# Designing a nanobody against sarcosine oxidase subunit gamma

A negatively charged aspartate sits in a loop beside the helices of this site on sarcosine oxidase subunit gamma from Alphaproteobacteria. All structures and binding outcomes here are computed, not measured.

Target sequence: MTYDVAIVRQPLNALFDLKGSPAAIQNWAADVLPTLPERPNSRTGQASVELYHVGRNHWIARAPLEQEAELEKHLSPTNCPAEISIVRVSDTLTFFRVVGPQADEVMSIACPLDIHETEFGEETVTYTELFGLKALIMRCEDGFEFAVEQSFGDMAEDYLSRAVA

Starting nanobody: EVQLLESGGGEVQPGGSLRLSCAASGSTFSLLAISWYRQAPGKQREWVSTIMLFDGTEYAESVKGRFTISRDNAKNTLYLQMSSLRAEDTAVYYCARRQRGGPPNDEGSFYWGQGTLVTVKP

Backbone model:
Amino acid sequence: MTYDVAIVRQPLNALFDLKGSPAAIQNWAADVLPTLPERPNSRTGQASVELYHVGRNHWIARAPLEQEAELEKHLSPTNCPAEISIVRVSDTLTFFRVVGPQADEVMSIACPLDIHETEFGEETVTYTELFGLKALIMRCEDGFEFAVEQSFGDMAEDYLSRAVA
Amino acid sequence: EVQLLESGGGEVQPGGSLRLSCAASGSTFSLLAISWYRQAPGKQREWVSTIMLFDGTEYAESVKGRFTISRDNAKNTLYLQMSSLRAEDTAVYYCARRQRGGPPNDEGSFYWGQGTLVTVKP
């Protein structure tokens, strides 16, 4: 069976790993980043910058790669307060979009997570497994976006290409 | 140390337009969120609009669709383009910027300009 979806590997993104109490991070980064998403597995965004709540006191910030240098300059990872941690991790993840009328079906093959809209809505982001690979998964317009470790990018693309064929 | 200086206020008829400017010095303007506030006679100061890094913008509901915030990082200048002005827009307008490291909502700790008066004649 051939599925009616497109799988599109995305260009590299600017990514920053943030750890610390919400108050400490907000006091440091409020001029740069959107409001921190406080509910587990939720996300926020402003302009081109998105934040994902990926664990206790743990967020990932994502932006277009051309904004990386300005974000790093302003976030100032080497000068931030000792109670928070900001690390540039842009080259560690590769992103894919799975879009089209059958995106839910394709993702259900790859992923054990209940992706029904009532359990996995537009503001939801979470780590789970995709074909047994650790993956960050979120809903987007007309489908899903997911990220795996960069070293597994070709494998994930191959698995998905075979699943949809 | 940040200094902010507003200009461009004046008298205008209802339905008219006016452009406010805020010149900033003493910091890298392009890297920080900066806002317009206003205070009408006898009222508390209220937030009007904010522009953030990469030009994300937010507006108070009372001005949405009529006011446009913008900036020119090369000139270290913030602008507020006001159109379709109404009598209730009469106020002293201030630009303001948060001090880094403090709570985002602690307006008493912000850097404030001296303000520029906008009067919309009845």

Numbering runs sequentially along each chain, not by an antibody scheme, and the aspartate is target Asp31. Each candidate is made from and compared with the parent, the best design so far.

## F29D, A33G and M52K

Do F29D and A33G in CDR1, with M52K in CDR2, tend to improve or spoil binding?

Result: They tend to improve predicted binding, and all carry forward.

Binder Met52 rests against target Gln46, whereas Lys52 hydrogen-bonds to the backbone of target Ala30 and Leu33 and lies against Asp31. Binder Gly33 largely gives up alanine's contact with Asp31, perhaps making room for a new backbone bond from binder Leu53 to that residue. Binder Asp29 only grazes target Lys73. This candidate cannot apportion the credit.

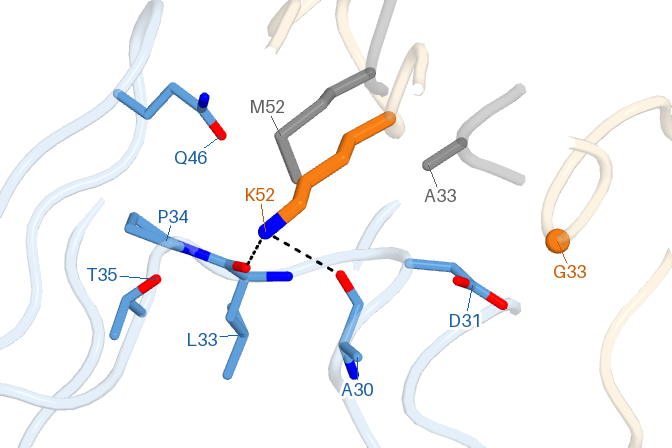
M52K and A33G near target Ala30, Asp31, Leu33 and Gln46, with old side chains gray, new ones orange and target residues blue. Dashes in these pictures mark polar contacts in a single prediction; the text goes by what most predictions agree on, which may be fewer bonds.

## L32Q, K52Y and F54S

Do L32Q, K52Y and F54S make a better or a worse binder?

Result: A far worse binder, by prediction.

In the parent, Leu32 touches target His74, Lys52 bonds to the target loop, and Phe54 nestles among target Val49, Gln67, Glu70 and Leu71. The candidate cannot be placed reliably, so its contacts offer no explanation.

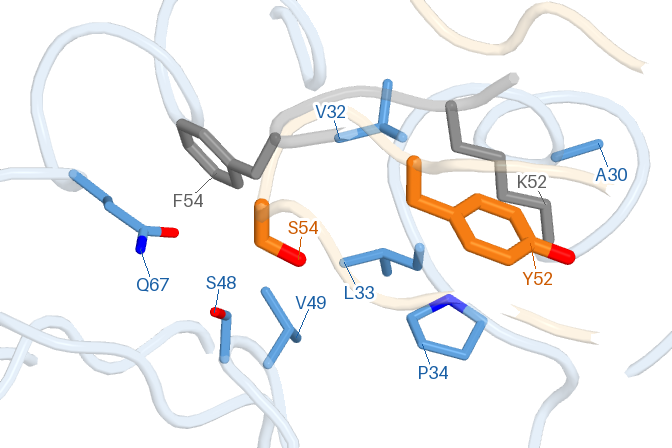
K52Y and F54S near target Ala30, Leu33, Val49 and Gln67.

## R98P

With R98P in CDR3, would you call the binder stronger or weaker?

Result: Weaker, as modelled.

Binder Arg98 forms a salt bridge with target Asp31 and hydrogen-bonds to the backbone of target Asn27. Proline, with neither charge nor donor, makes no lasting contact, which probably explains the loss.

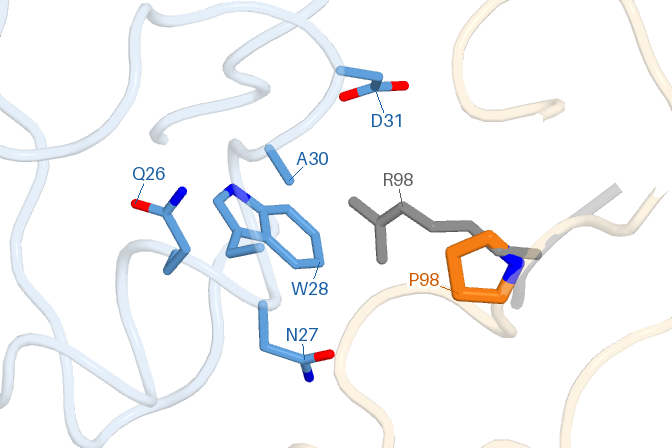
R98P near target Asn27 and Asp31.

## E58Q

Does E58Q in CDR2 tend to improve or spoil binding?

Result: It seems to do neither in the prediction, so the parent stays.

Binder Glu58 skims target Thr35 and Gln46. Glutamine hydrogen-bonds to Gln46, but binder Gly102 loses its backbone bond to target Asn27, possibly cancelling the gain.

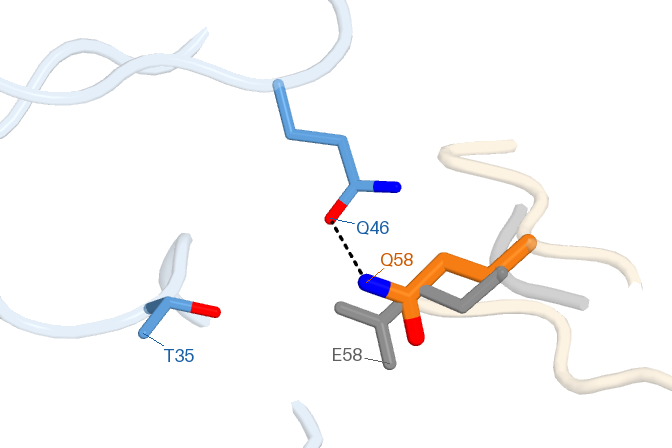
E58Q near target Thr35 and Gln46.

## F54H

Does F54H in CDR2 turn this into a better or a worse binder?

Result: A worse binder is predicted.

Binder His54 keeps phenylalanine's contact with target Val49 and bonds to the backbone of Val32, but no longer presses against Gln67, Glu70 and Leu71. A polar bond apparently cannot replace the larger, greasier ring's fit.

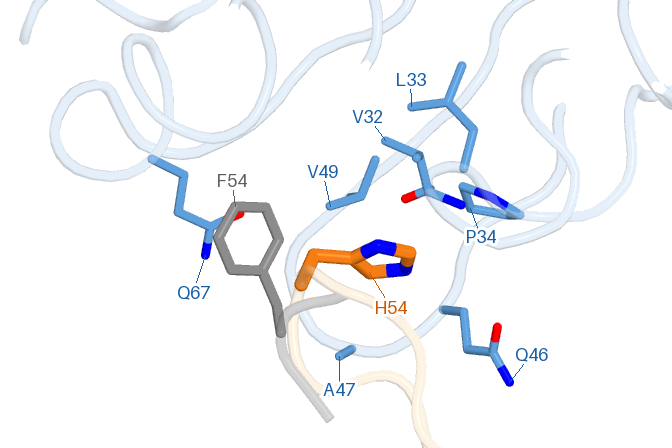
F54H near target Val32, Val49 and Gln67.

## G56A

If G56A is made in CDR2, is binding stronger or weaker?

Result: Stronger, as computed, and this candidate becomes the parent.

Binder Gly56 hardly reaches target Gln46 and Ala47. Alanine settles against Gln46, which also gains a hydrogen bond from binder Lys52. The added methyl may fill a small gap and steady the glutamine.

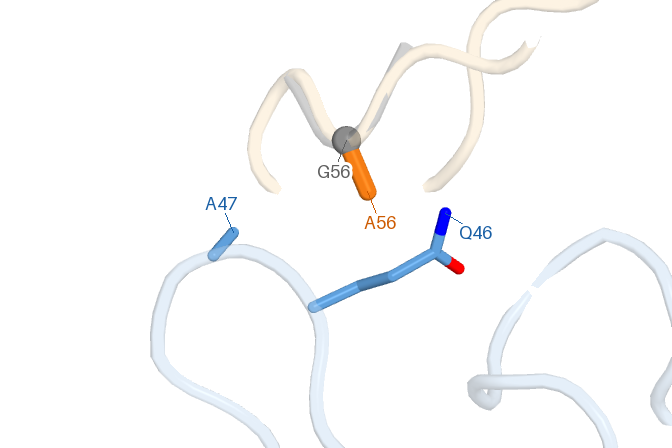
G56A near target Gln46 and Ala47.

## L32R

Would L32R in CDR1 tend to improve or spoil binding?

Result: It tends to spoil predicted binding.

The binder trades leucine's contact with target His74 for a salt bridge to target Asp31. That aspartate already pairs with binder Arg98, so another positive charge may not repay the lost nonpolar contact.

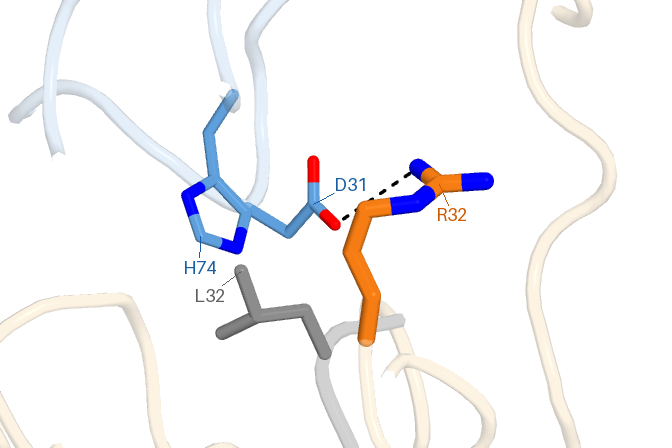
L32R near target Asp31 and His74.

## S30G

Does S30G in CDR1 give a better or a worse binder?

Result: Neither; predicted binding stays comparable, and serine is kept.

Binder Ser30 only brushes target His74, and glycine has no persistent contact, so there seems little to lose.

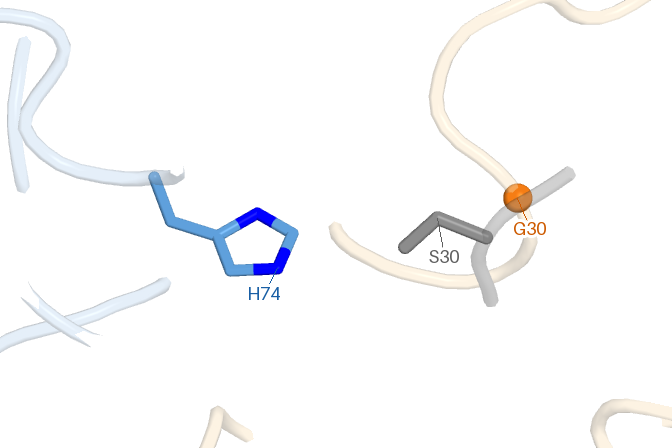
S30G near target His74.

## G33A, L53I and A56L

With G33A, L53I and A56L together, would you expect stronger or weaker binding?

Result: Weaker, in the prediction.

Binder Ala33 presses on target Asp31 where glycine makes a backbone bond. Binder Ile53 loses leucine's backbone bond to Asp31 and its contact with target Leu71. Although binder Leu56 reaches target Ala47 as well as Gln46, binder Lys52 lets go of the target loop. Crowding is plausible, but no single substitution can be blamed here.

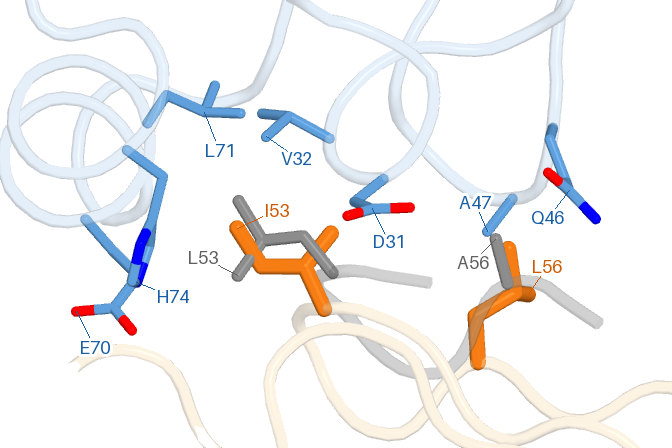
L53I and A56L near target Asp31, Gln46, Ala47 and Leu71.

## K52I

Is K52I likely to improve or spoil binding?

Result: It is predicted to spoil it.

Binder Ile52 still touches target Asp31, but cannot make lysine's hydrogen bonds to Gln46 and the backbone of Ala30 and Leu33. This suggests that lysine's amino group, well suited to carbonyl oxygens, matters more than bulk.

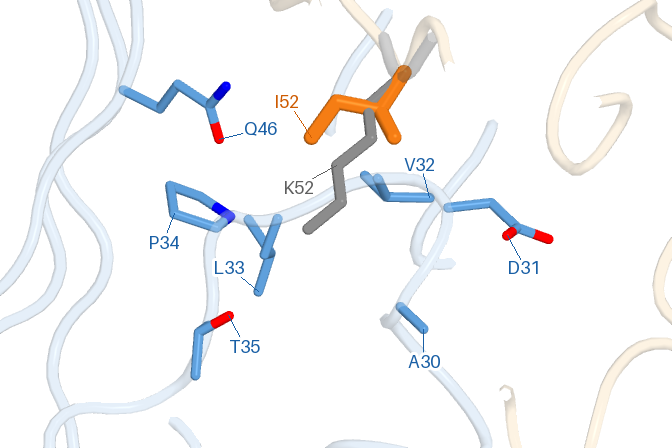
K52I near target Ala30, Asp31, Leu33 and Gln46.

## L53N, F54L and R98H

Do L53N, F54L and R98H yield a better or a worse binder?

Result: A worse binder, as modelled.

Binder Asn53 keeps the backbone bond to target Asp31 but loses target Glu70 and Leu71, while binder Leu54 loses target Val49. Binder His98 offers Asp31 a hydrogen bond in place of a salt bridge. Any of these changes could contribute.

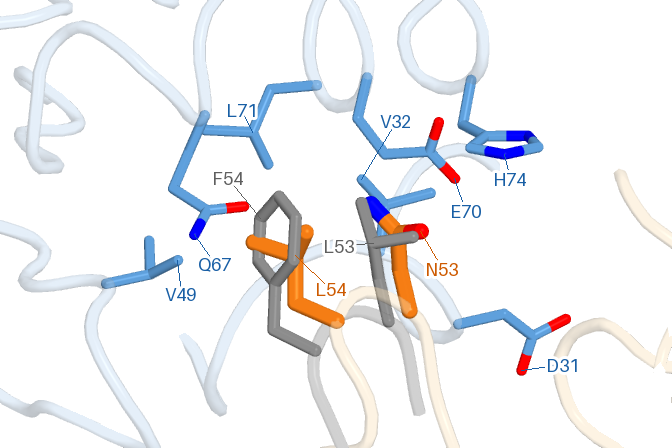
F54L and L53N near target Asp31, Val49, Glu70 and Leu71.

## K52M, L53N and P104S

If K52M, L53N and P104S are made, is the binder stronger or weaker?

Result: Far weaker, by prediction.

No dependable bound arrangement emerges, so the new contacts are unknown. The substitutions remove the amino group of binder Lys52 and the nonpolar side chain of Leu53. These seem likelier causes than replacing Pro104, which scarcely meets target Asn27.

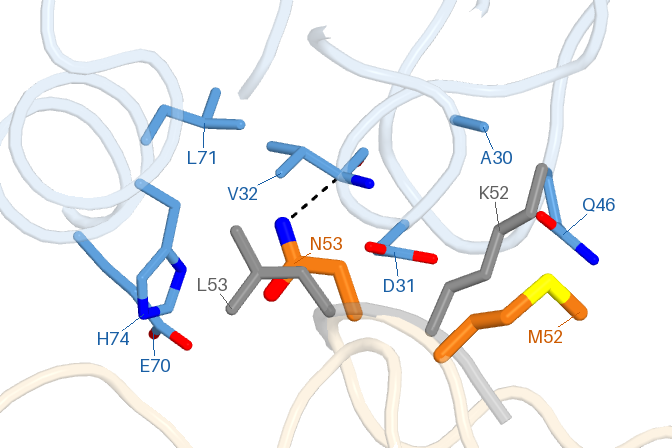
L53N and K52M near target Ala30, Asp31, Val32 and Gln46.

## R98T

Does R98T tend to improve or spoil binding?

Result: It tends to spoil computed binding.

Binder Thr98 merely grazes target Asp31, losing arginine's salt bridge and its bond to the backbone of target Asn27. As with proline, reach and charge appear to be missing.

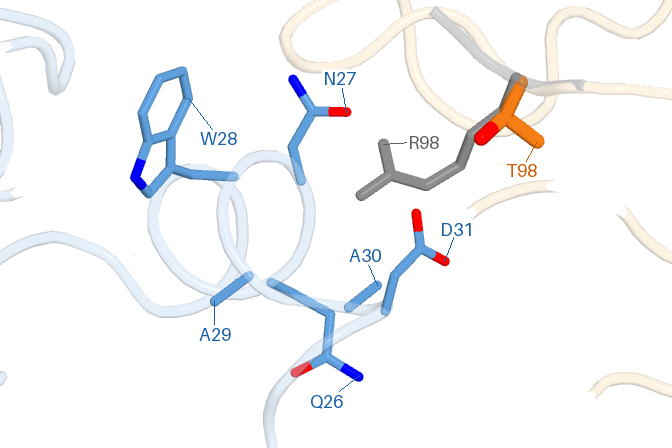
R98T near target Asn27 and Asp31.

## G33A

Does G33A alone make a better or a worse binder?

Result: A worse binder is expected.

Binder Ala33 leans on target Asp31, and the backbone bonds to that residue from binder positions 33 and 53 disappear. Even a methyl may obstruct the loop's close approach.

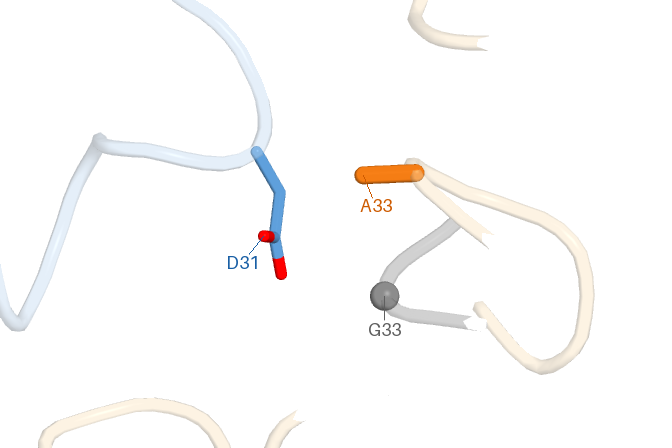
G33A near target Asp31.

## G102L

With G102L in CDR3, would you call the binder stronger or weaker?

Result: Stronger, as predicted, and Leu102 carries forward.

Binder Gly102 bonds through its backbone to target Asn27, which leucine only skims. Meanwhile, binder Gly101 gains a backbone bond with Asn27, and Pro104 settles against target Ala30. Leucine may favor a useful loop shape, but the same contacts appear in poorer candidates and do not fully explain the gain.

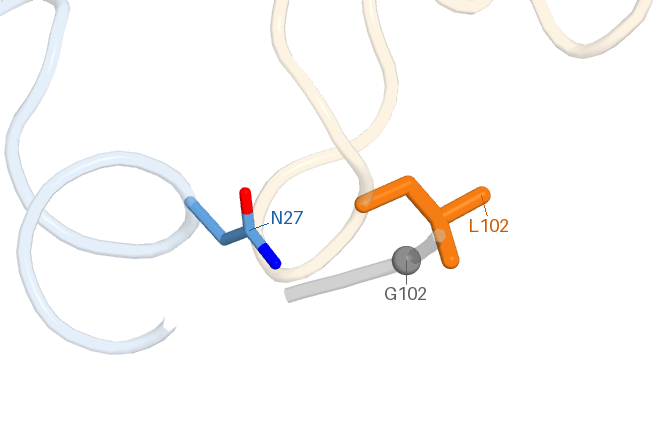
G102L near target Asn27.

## G33N

Would G33N tend to improve or spoil binding?

Result: It tends to spoil modelled binding.

In this parent, Gly33 makes only faint contact with target Asp31, as does its replacement. The contacts leave the outcome unexplained, though limited room would fit both asparagine and alanine faring worse.

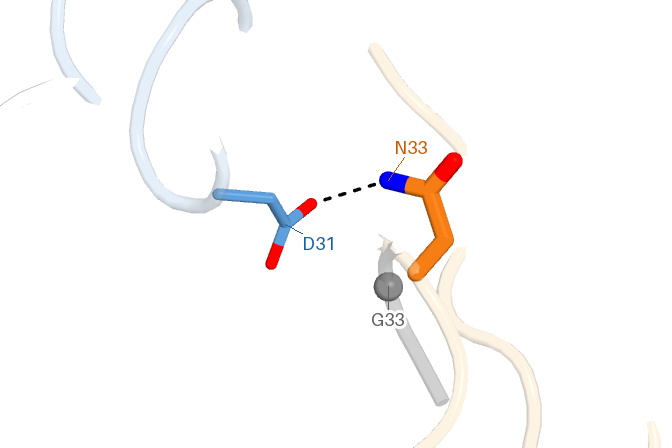
G33N near target Asp31.

## F54L

Does F54L alone give a better or a worse binder?

Result: A worse binder, as computed.

Binder Leu54 retains target Gln67 and Leu71 but loses Val49 and Glu70. Leucine is hydrophobic too, yet seems too small to span the patch that phenylalanine covers.

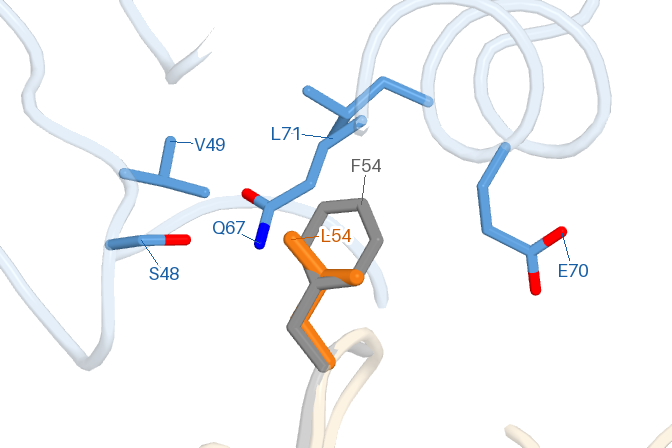
F54L near target Val49, Gln67, Glu70 and Leu71.

## The resulting design

The best design carries F29D, A33G, M52K, G56A and G102L. It is predicted to bind far better than the start, with a confidently modelled interface.

Final sequence: EVQLLESGGGEVQPGGSLRLSCAASGSTDSLLGISWYRQAPGKQREWVSTIKLFDATEYAESVKGRFTISRDNAKNTLYLQMSSLRAEDTAVYYCARRQRGLPPNDEGSFYWGQGTLVTVKP

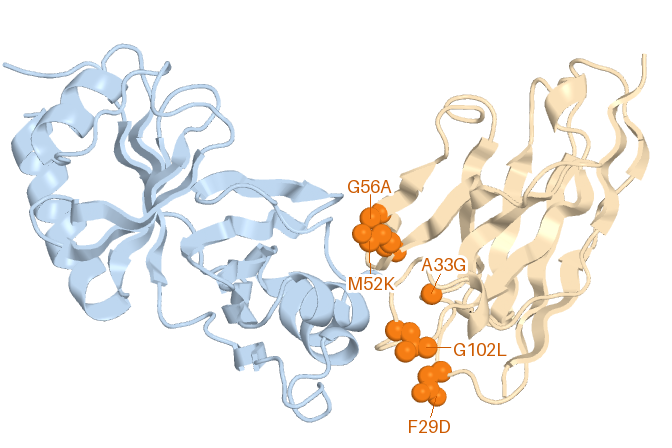
The whole final complex, with the target pale blue, the binder pale orange and side chains that differ from the start as orange spheres.

## What this target wants

Around target Asp31, the predictions favor long, positive side chains at particular binder positions: Arg98 for the salt bridge and Lys52 for hydrogen bonds to the loop backbone and Gln46. Toward the target helix bearing Leu71 and His74, they favor nonpolar contact from binder Leu32, Leu53 and the aromatic Phe54, although Leu53 is never changed alone.

They also favor glycine at binder position 33, alanine at 56 and leucine at 102. Binder Arg100 and Gly101 bond to the target backbone but remain untested, while positions 30 and 58 tolerate the substitutions tried.

The predictions argue against adding a side chain at binder position 33, putting arginine at 32, removing the charge at 52 or 98, or shrinking Phe54.